Engineer: The target is a YokE-like PH domain-containing protein from Bacillaceae, possibly a single domain of it: MELERHQYVKFRREMDPINLEQKHIEDVCYVSLYEDKIVTEEQEYKIHQVFDLSYRMLSEEYGFFYLHTSKGVMTLNVKDEPIEFIKKFREVEQK

The starting minibinder has 73 residues: NEEDDEEVPEDGVNLRRYRRAARRAFADGDVERLRAAISSFRIASAIHPENRAPQERMGAFMERLLAELEARQ

Where do they meet?

Analyst: The binder's opening loop and its second and third helices lie against target strands carrying F51, D52, Y55, Y66 and H68, and a target helix carrying R90 and E93. Every structure here is computed, as is every verdict on whether binding rises, falls or holds.

Engineer: The first round is V13A. This loop valine only grazes the target's D52. Does the binder bind better?

Analyst: No, it is predicted to bind far worse, and the model cannot place it reliably. So faint a contact doesn't explain the loss; perhaps valine supports the loop's shape.

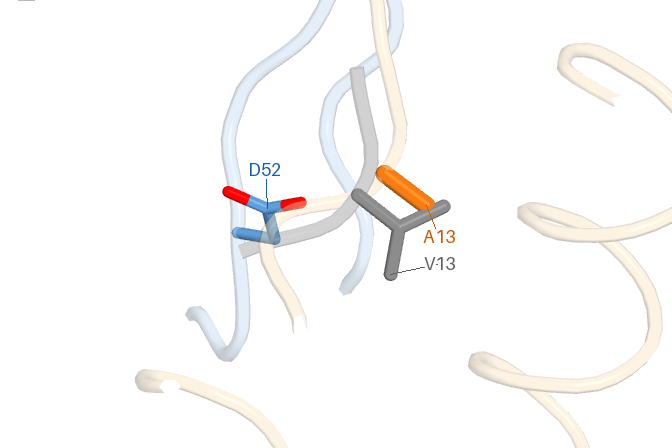
V13A beside the target's D52, with the old side chain gray, the new one orange and target residues blue. These views use one predicted model apiece and draw its polar contacts as dashes; a bond that most other predictions lack is treated as absent in the text.

Engineer: Next is A36F+A37F+A44G, in helix 3. A36 brushes the target's F51 and S70, A37 rests on F51, and A44 on H68. Does this strengthen the hold?

Analyst: No, predicted binding gets much weaker, with no dependable pose. Two rings may crowd the interface and glycine may loosen the helix, but the effects can't be separated.

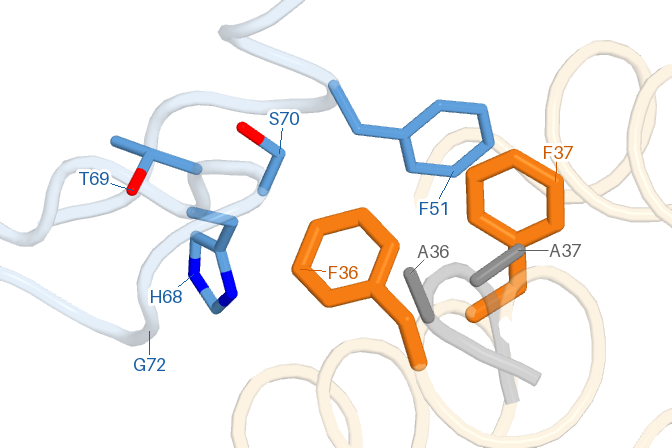
A36F+A37F with the target's F51, H68, T69, S70 and G72.

Engineer: In helix 2, A21 sits against the target's F51. Is binding gained or reduced with A21H?

Analyst: Gained, in the prediction, so this becomes the incumbent. Histidine keeps the F51 contact and hydrogen-bonds to the target's E93. A polar ring plausibly suits this border between aromatic and charged surface.

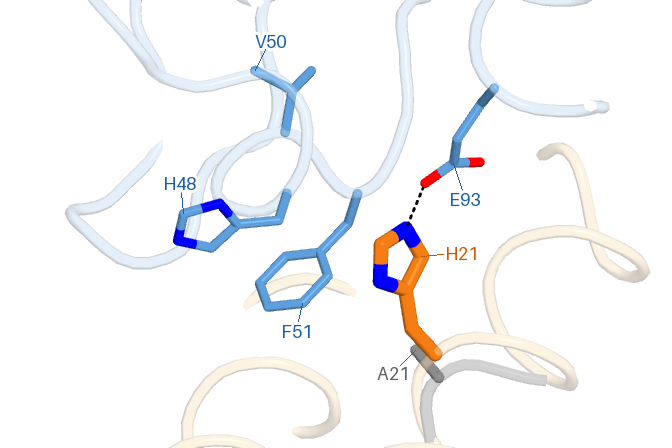
A21H with the target's H48, V50, F51 and E93.

Engineer: V8, in the opening loop, leans on the target's R90. Should V8I be considered a downgrade from the incumbent?

Analyst: No, it is computed as essentially a lateral move and isn't kept. Isoleucine still leans on R90 and adds a backbone hydrogen bond to it, but the extra carbon apparently offers little.

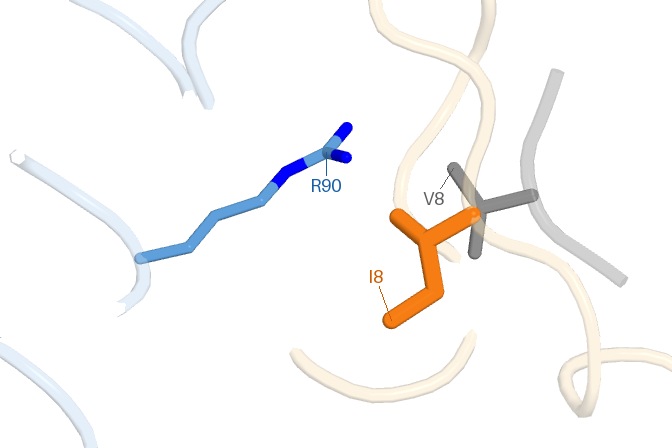
V8I beside the target's R90.

Engineer: Assess whether A37G damages binding, given that this alanine lies against the target's F51.

Analyst: It doesn't; predicted binding is stable, and the incumbent stays. Glycine hardly reaches F51, while the binder's H21 and R17 pick up contacts nearby. The methyl group seems dispensable.

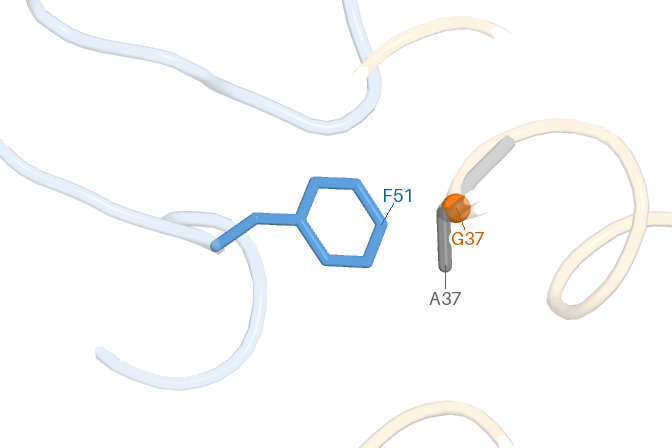
A37G beside the target's F51.

Engineer: Now D11N+A36G+E50L. D11 rests on the target's Y55, A36 on F51 and S70, and loop residue E50 has no lasting contact. Does it bind better?

Analyst: No, the prediction is worse. N11 keeps Y55 and L50 stays uninvolved, but G36 only skims the surface, and the binder's Y18 leaves the target's D52 despite gaining a hydrogen bond to H68. Thinner packing may contribute, though no replacement is isolated.

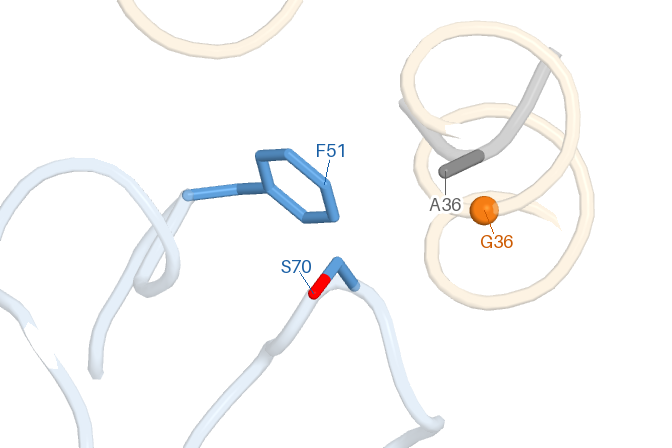
A36G with the target's F51 and S70.

Engineer: Take V13M+A36Y+A37G. V13 grazes the target's D52, both alanines meet F51, and A36 also meets S70. Does this strengthen binding?

Analyst: No, modelled binding is much weaker, and no trustworthy pose emerges. A37G was harmless alone, so suspicion falls on disturbing V13, adding bulk at 36, or both.

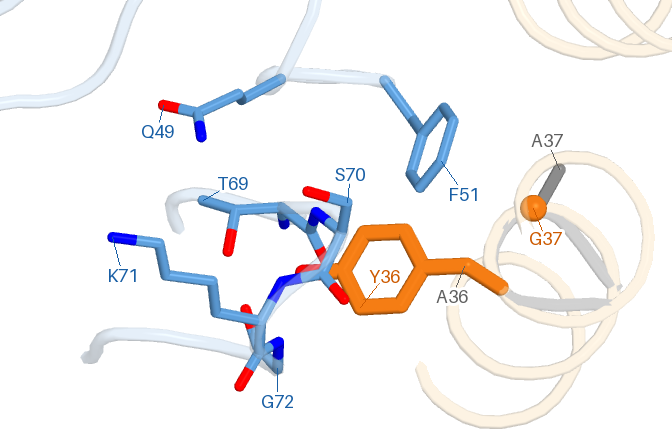
A36Y+A37G laid onto the earlier design's pose, with the target's Q49, F51 and T69 through G72.

Engineer: In the binder, E10 brushes the target's Y55 and R90, R20 forms a salt bridge with E93, and I47 in helix 3 rests on Y66. Is binding gained or reduced with E10D+R20M+I47Y?

Analyst: Sharply reduced, by prediction. D10 meets the target's K87 and pairs with R90, and Y47 reaches Y66 and H68, but uncharged M20 loses hold of the target. The missing salt bridge or the bulkier tyrosine could outweigh the new contacts.

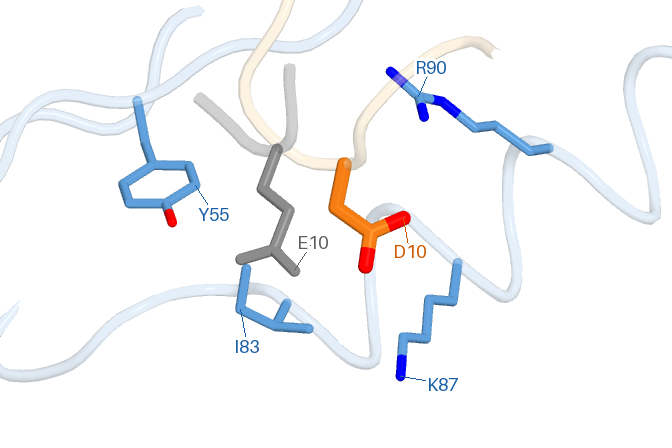
E10D with the target's Y55, I83, K87 and R90.

Engineer: A44 sits on the target's H68. Is A44Q a downgrade?

Analyst: No, the model calls it lateral, and it isn't carried forward. Glutamine hydrogen-bonds to the target's D52, S54, H68 and the L53 backbone. However, the binder's H48 loses the target's S54, and its I43 loses V73, so the gains and losses may cancel.

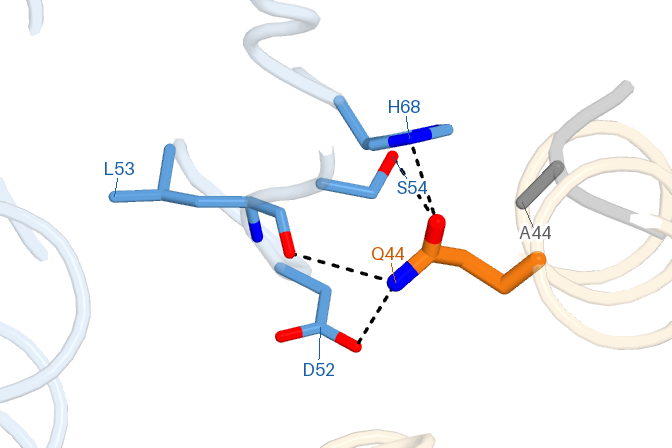
A44Q with the target's D52, L53, S54 and H68.

Engineer: Assess whether I47V damages binding. The binder's isoleucine lies against the target's Y66.

Analyst: It does; predicted binding suffers badly. Valine misses Y66 and only grazes the target's S54 and Y55. The binder's D11 also loses Y55, and its H48 loses the hydrogen bond to S54. Isoleucine's reach and shape probably help seat this end of the helix.

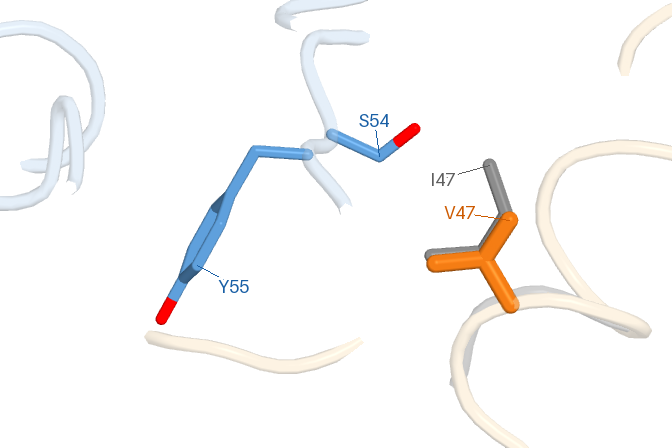
I47V with the target's S54 and Y55, the old binder laid onto the new pose.

Engineer: R33, in helix 3, makes only glancing contact with the target's H48 and F51. Does the binder bind better with R33M?

Analyst: Yes, it is predicted to bind better and becomes the incumbent, retaining A21H. Methionine settles against the target's F51 and S70, and the binder's H21 gains contact with the target's H48. A flexible nonpolar chain likely covers the phenyl ring better than a charged one.

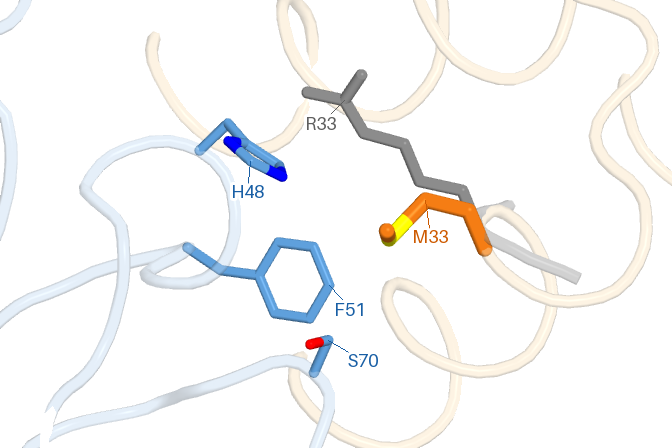
R33M with the target's H48, F51 and S70.

Engineer: Loop residue N14 hydrogen-bonds through its backbone to the target's D52. Does N14D strengthen the hold?

Analyst: No, computed binding stays roughly where it was, so the incumbent stands. Aspartate keeps that bond and forms a salt bridge with the target's R90, but sits near the negative D52, and the binder's R17 comes off F51. Attraction and repulsion may balance.

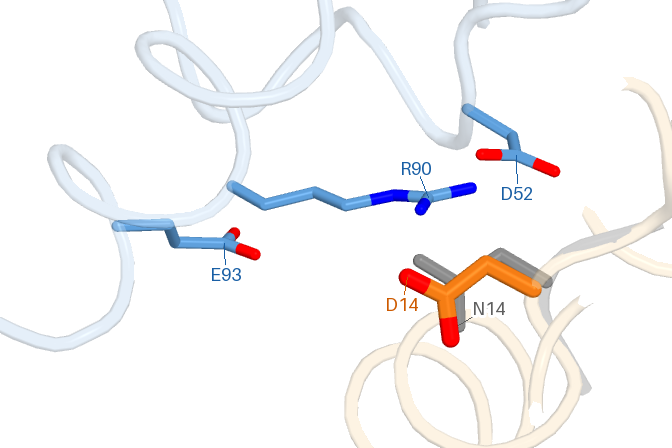
N14D with the target's D52, R90 and E93.

Engineer: Next, E10I+R17Y+H21Y. E10 rests on the target's Y55, and H21 on its H48 and F51. R17, in helix 2, hydrogen-bonds to the target backbone at I47, V50 and F51, lies against F51 and F89, and pairs with E93. Is binding gained or reduced?

Analyst: Greatly reduced in the model, which finds no reliable placement. Tyrosine cannot reproduce arginine's charge and multiple hydrogen bonds, making R17Y a reasonable suspect, though the other replacements could share responsibility.

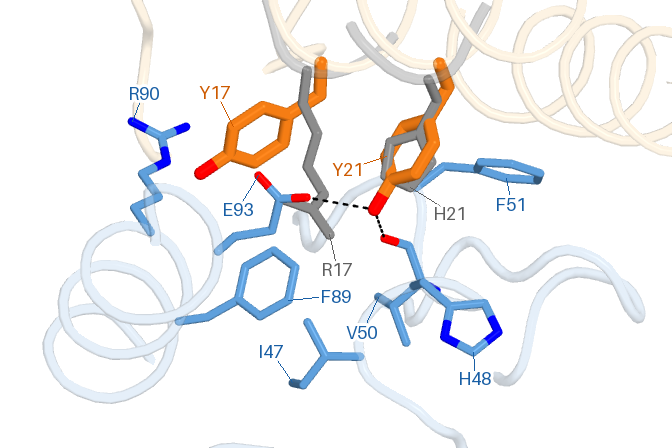
R17Y+H21Y with the target's I47, H48, V50, F51, F89, R90 and E93.

Engineer: Y18, in helix 2, lies on the target's F51 and D52. Would Y18F be a downgrade?

Analyst: No, it is expected to be a lateral move and isn't adopted. Phenylalanine keeps both contacts, suggesting that the ring does the work and the hydroxyl adds little.

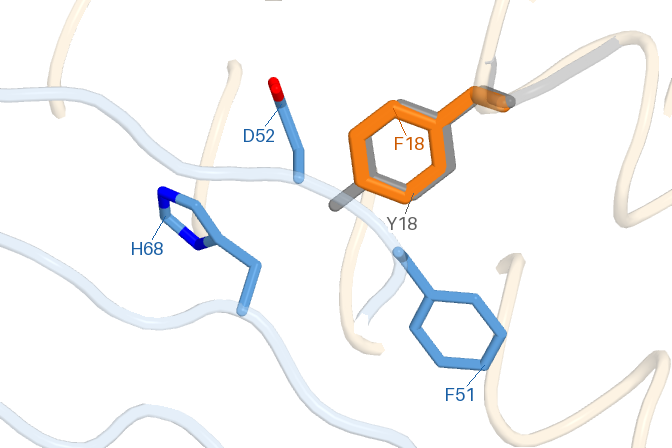
Y18F with the target's F51, D52 and H68.

Engineer: Assess whether V8A+D11G+H21S damages binding. V8 meets the target's R90, D11 its Y55, and H21 its H48 and F51.

Analyst: It doesn't; modelled binding is stable, and the incumbent remains. A8 and G11 make only faint contact, while S21 keeps F51 but not the target's H48. The contacts don't explain this tolerance, but histidine is evidently not essential at 21 in this combination.

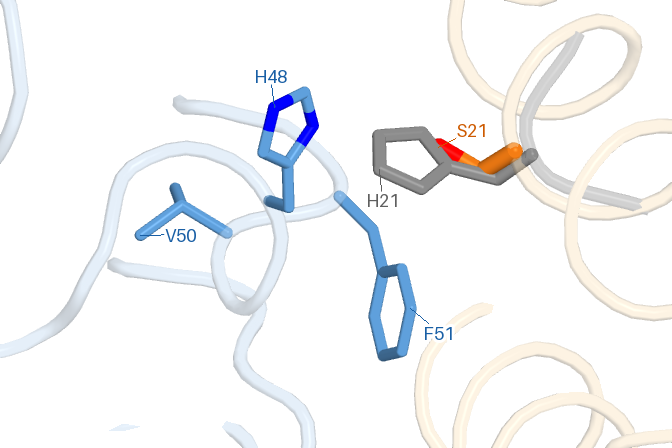
H21S with the target's H48, V50 and F51.

Engineer: Now N14D+Y18W+P54A. N14's backbone bonds to the target's D52, Y18 lies on F51 and D52, and P54 in helix 4 has no lasting contact. Does it bind better?

Analyst: Yes, the prediction is better, and all three enter the incumbent. Tryptophan keeps both contacts, extends to the target's H68 and hydrogen-bonds to D52. D14 again pairs with R90 while close to D52, and the binder's D11 gains a backbone bond with Y55. Since N14D alone was neutral, the larger ring and its NH donor are an appealing explanation. Still, A54 could act through the binder's fold without touching the target, so the credit stays with the combination.

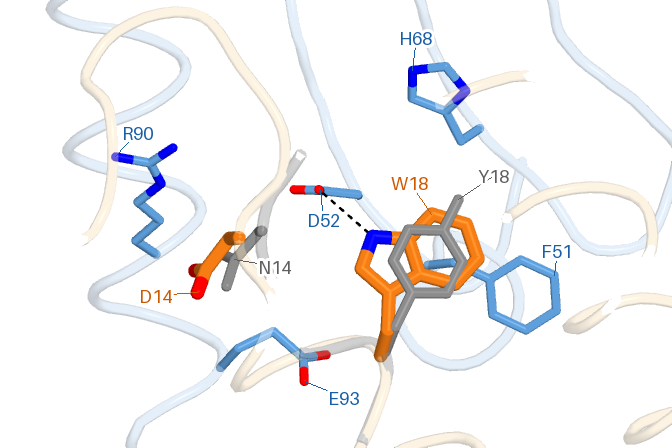
N14D+Y18W with the target's F51, D52, H68, R90 and E93.

Engineer: Consider E10F+A36M+I47K. The binder's E10 now touches the target's I83, A36 meets F51 and S70, and I47 rests on Y66. Does this strengthen binding?

Analyst: No, predicted binding gets weaker, so the incumbent holds. F10 spreads over the target's I83, I86, K87 and R90, and K47 meets Y66 and V73. But M36 loses F51, the binder's M33 loses S70, and its R16 ends up near the like-charged R90. Disturbed packing or a charge at 47 may be responsible; neither is isolated.

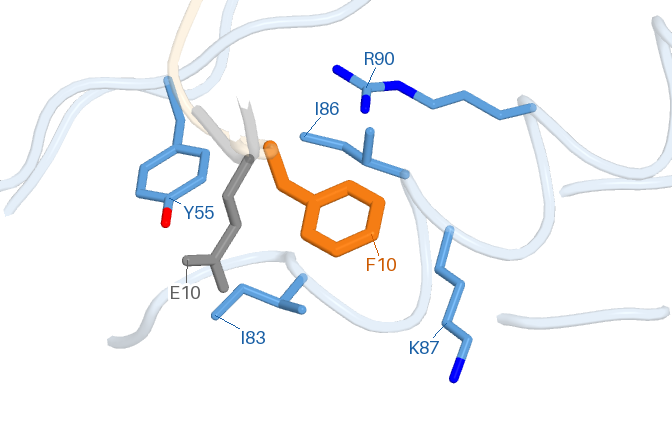
E10F with the target's Y55, I83, I86, K87 and R90.

Engineer: Which design comes out best overall?

Analyst: The one carrying N14D+Y18W+A21H+R33M+P54A, which has a confidently modelled interface and is predicted to bind far better than the start: NEEDDEEVPEDGVDLRRWRRHARRAFADGDVEMLRAAISSFRIASAIHPENRAAQERMGAFMERLLAELEARQ

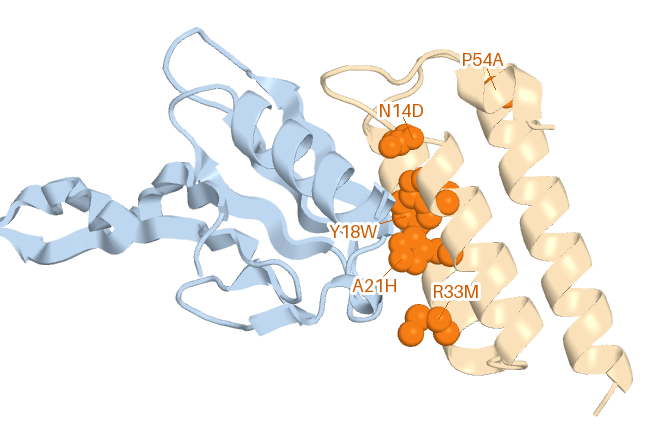
The final complex, with the target pale blue, the binder pale orange and side chains that differ from the start as orange spheres.

Engineer: What does this target want from a binder?

Analyst: The predictions favor surrounding the target's F51, using binder positions 18, 21, 33, 36, 37 and 40. Methionine beats arginine at 33, and histidine beats alanine at 21, though serine is tolerated there in one combination. Position 18 suits an aromatic ring, with tryptophan in the best design. Positions 36 and 37 look safest small: alanine at 36, and alanine or glycine at 37.

They also favor isoleucine at binder position 47, against the target's Y66, and valine at 13, since trimming either alone is very costly. The arginines at 17 and 20, paired with the target's E93, look worth keeping, although each was replaced only alongside other changes.

Avoid bulk at 36, and don't assume extra contacts mean tighter predicted binding: the hydrogen bonds from A44Q and the salt bridge from N14D bring no net gain on their own.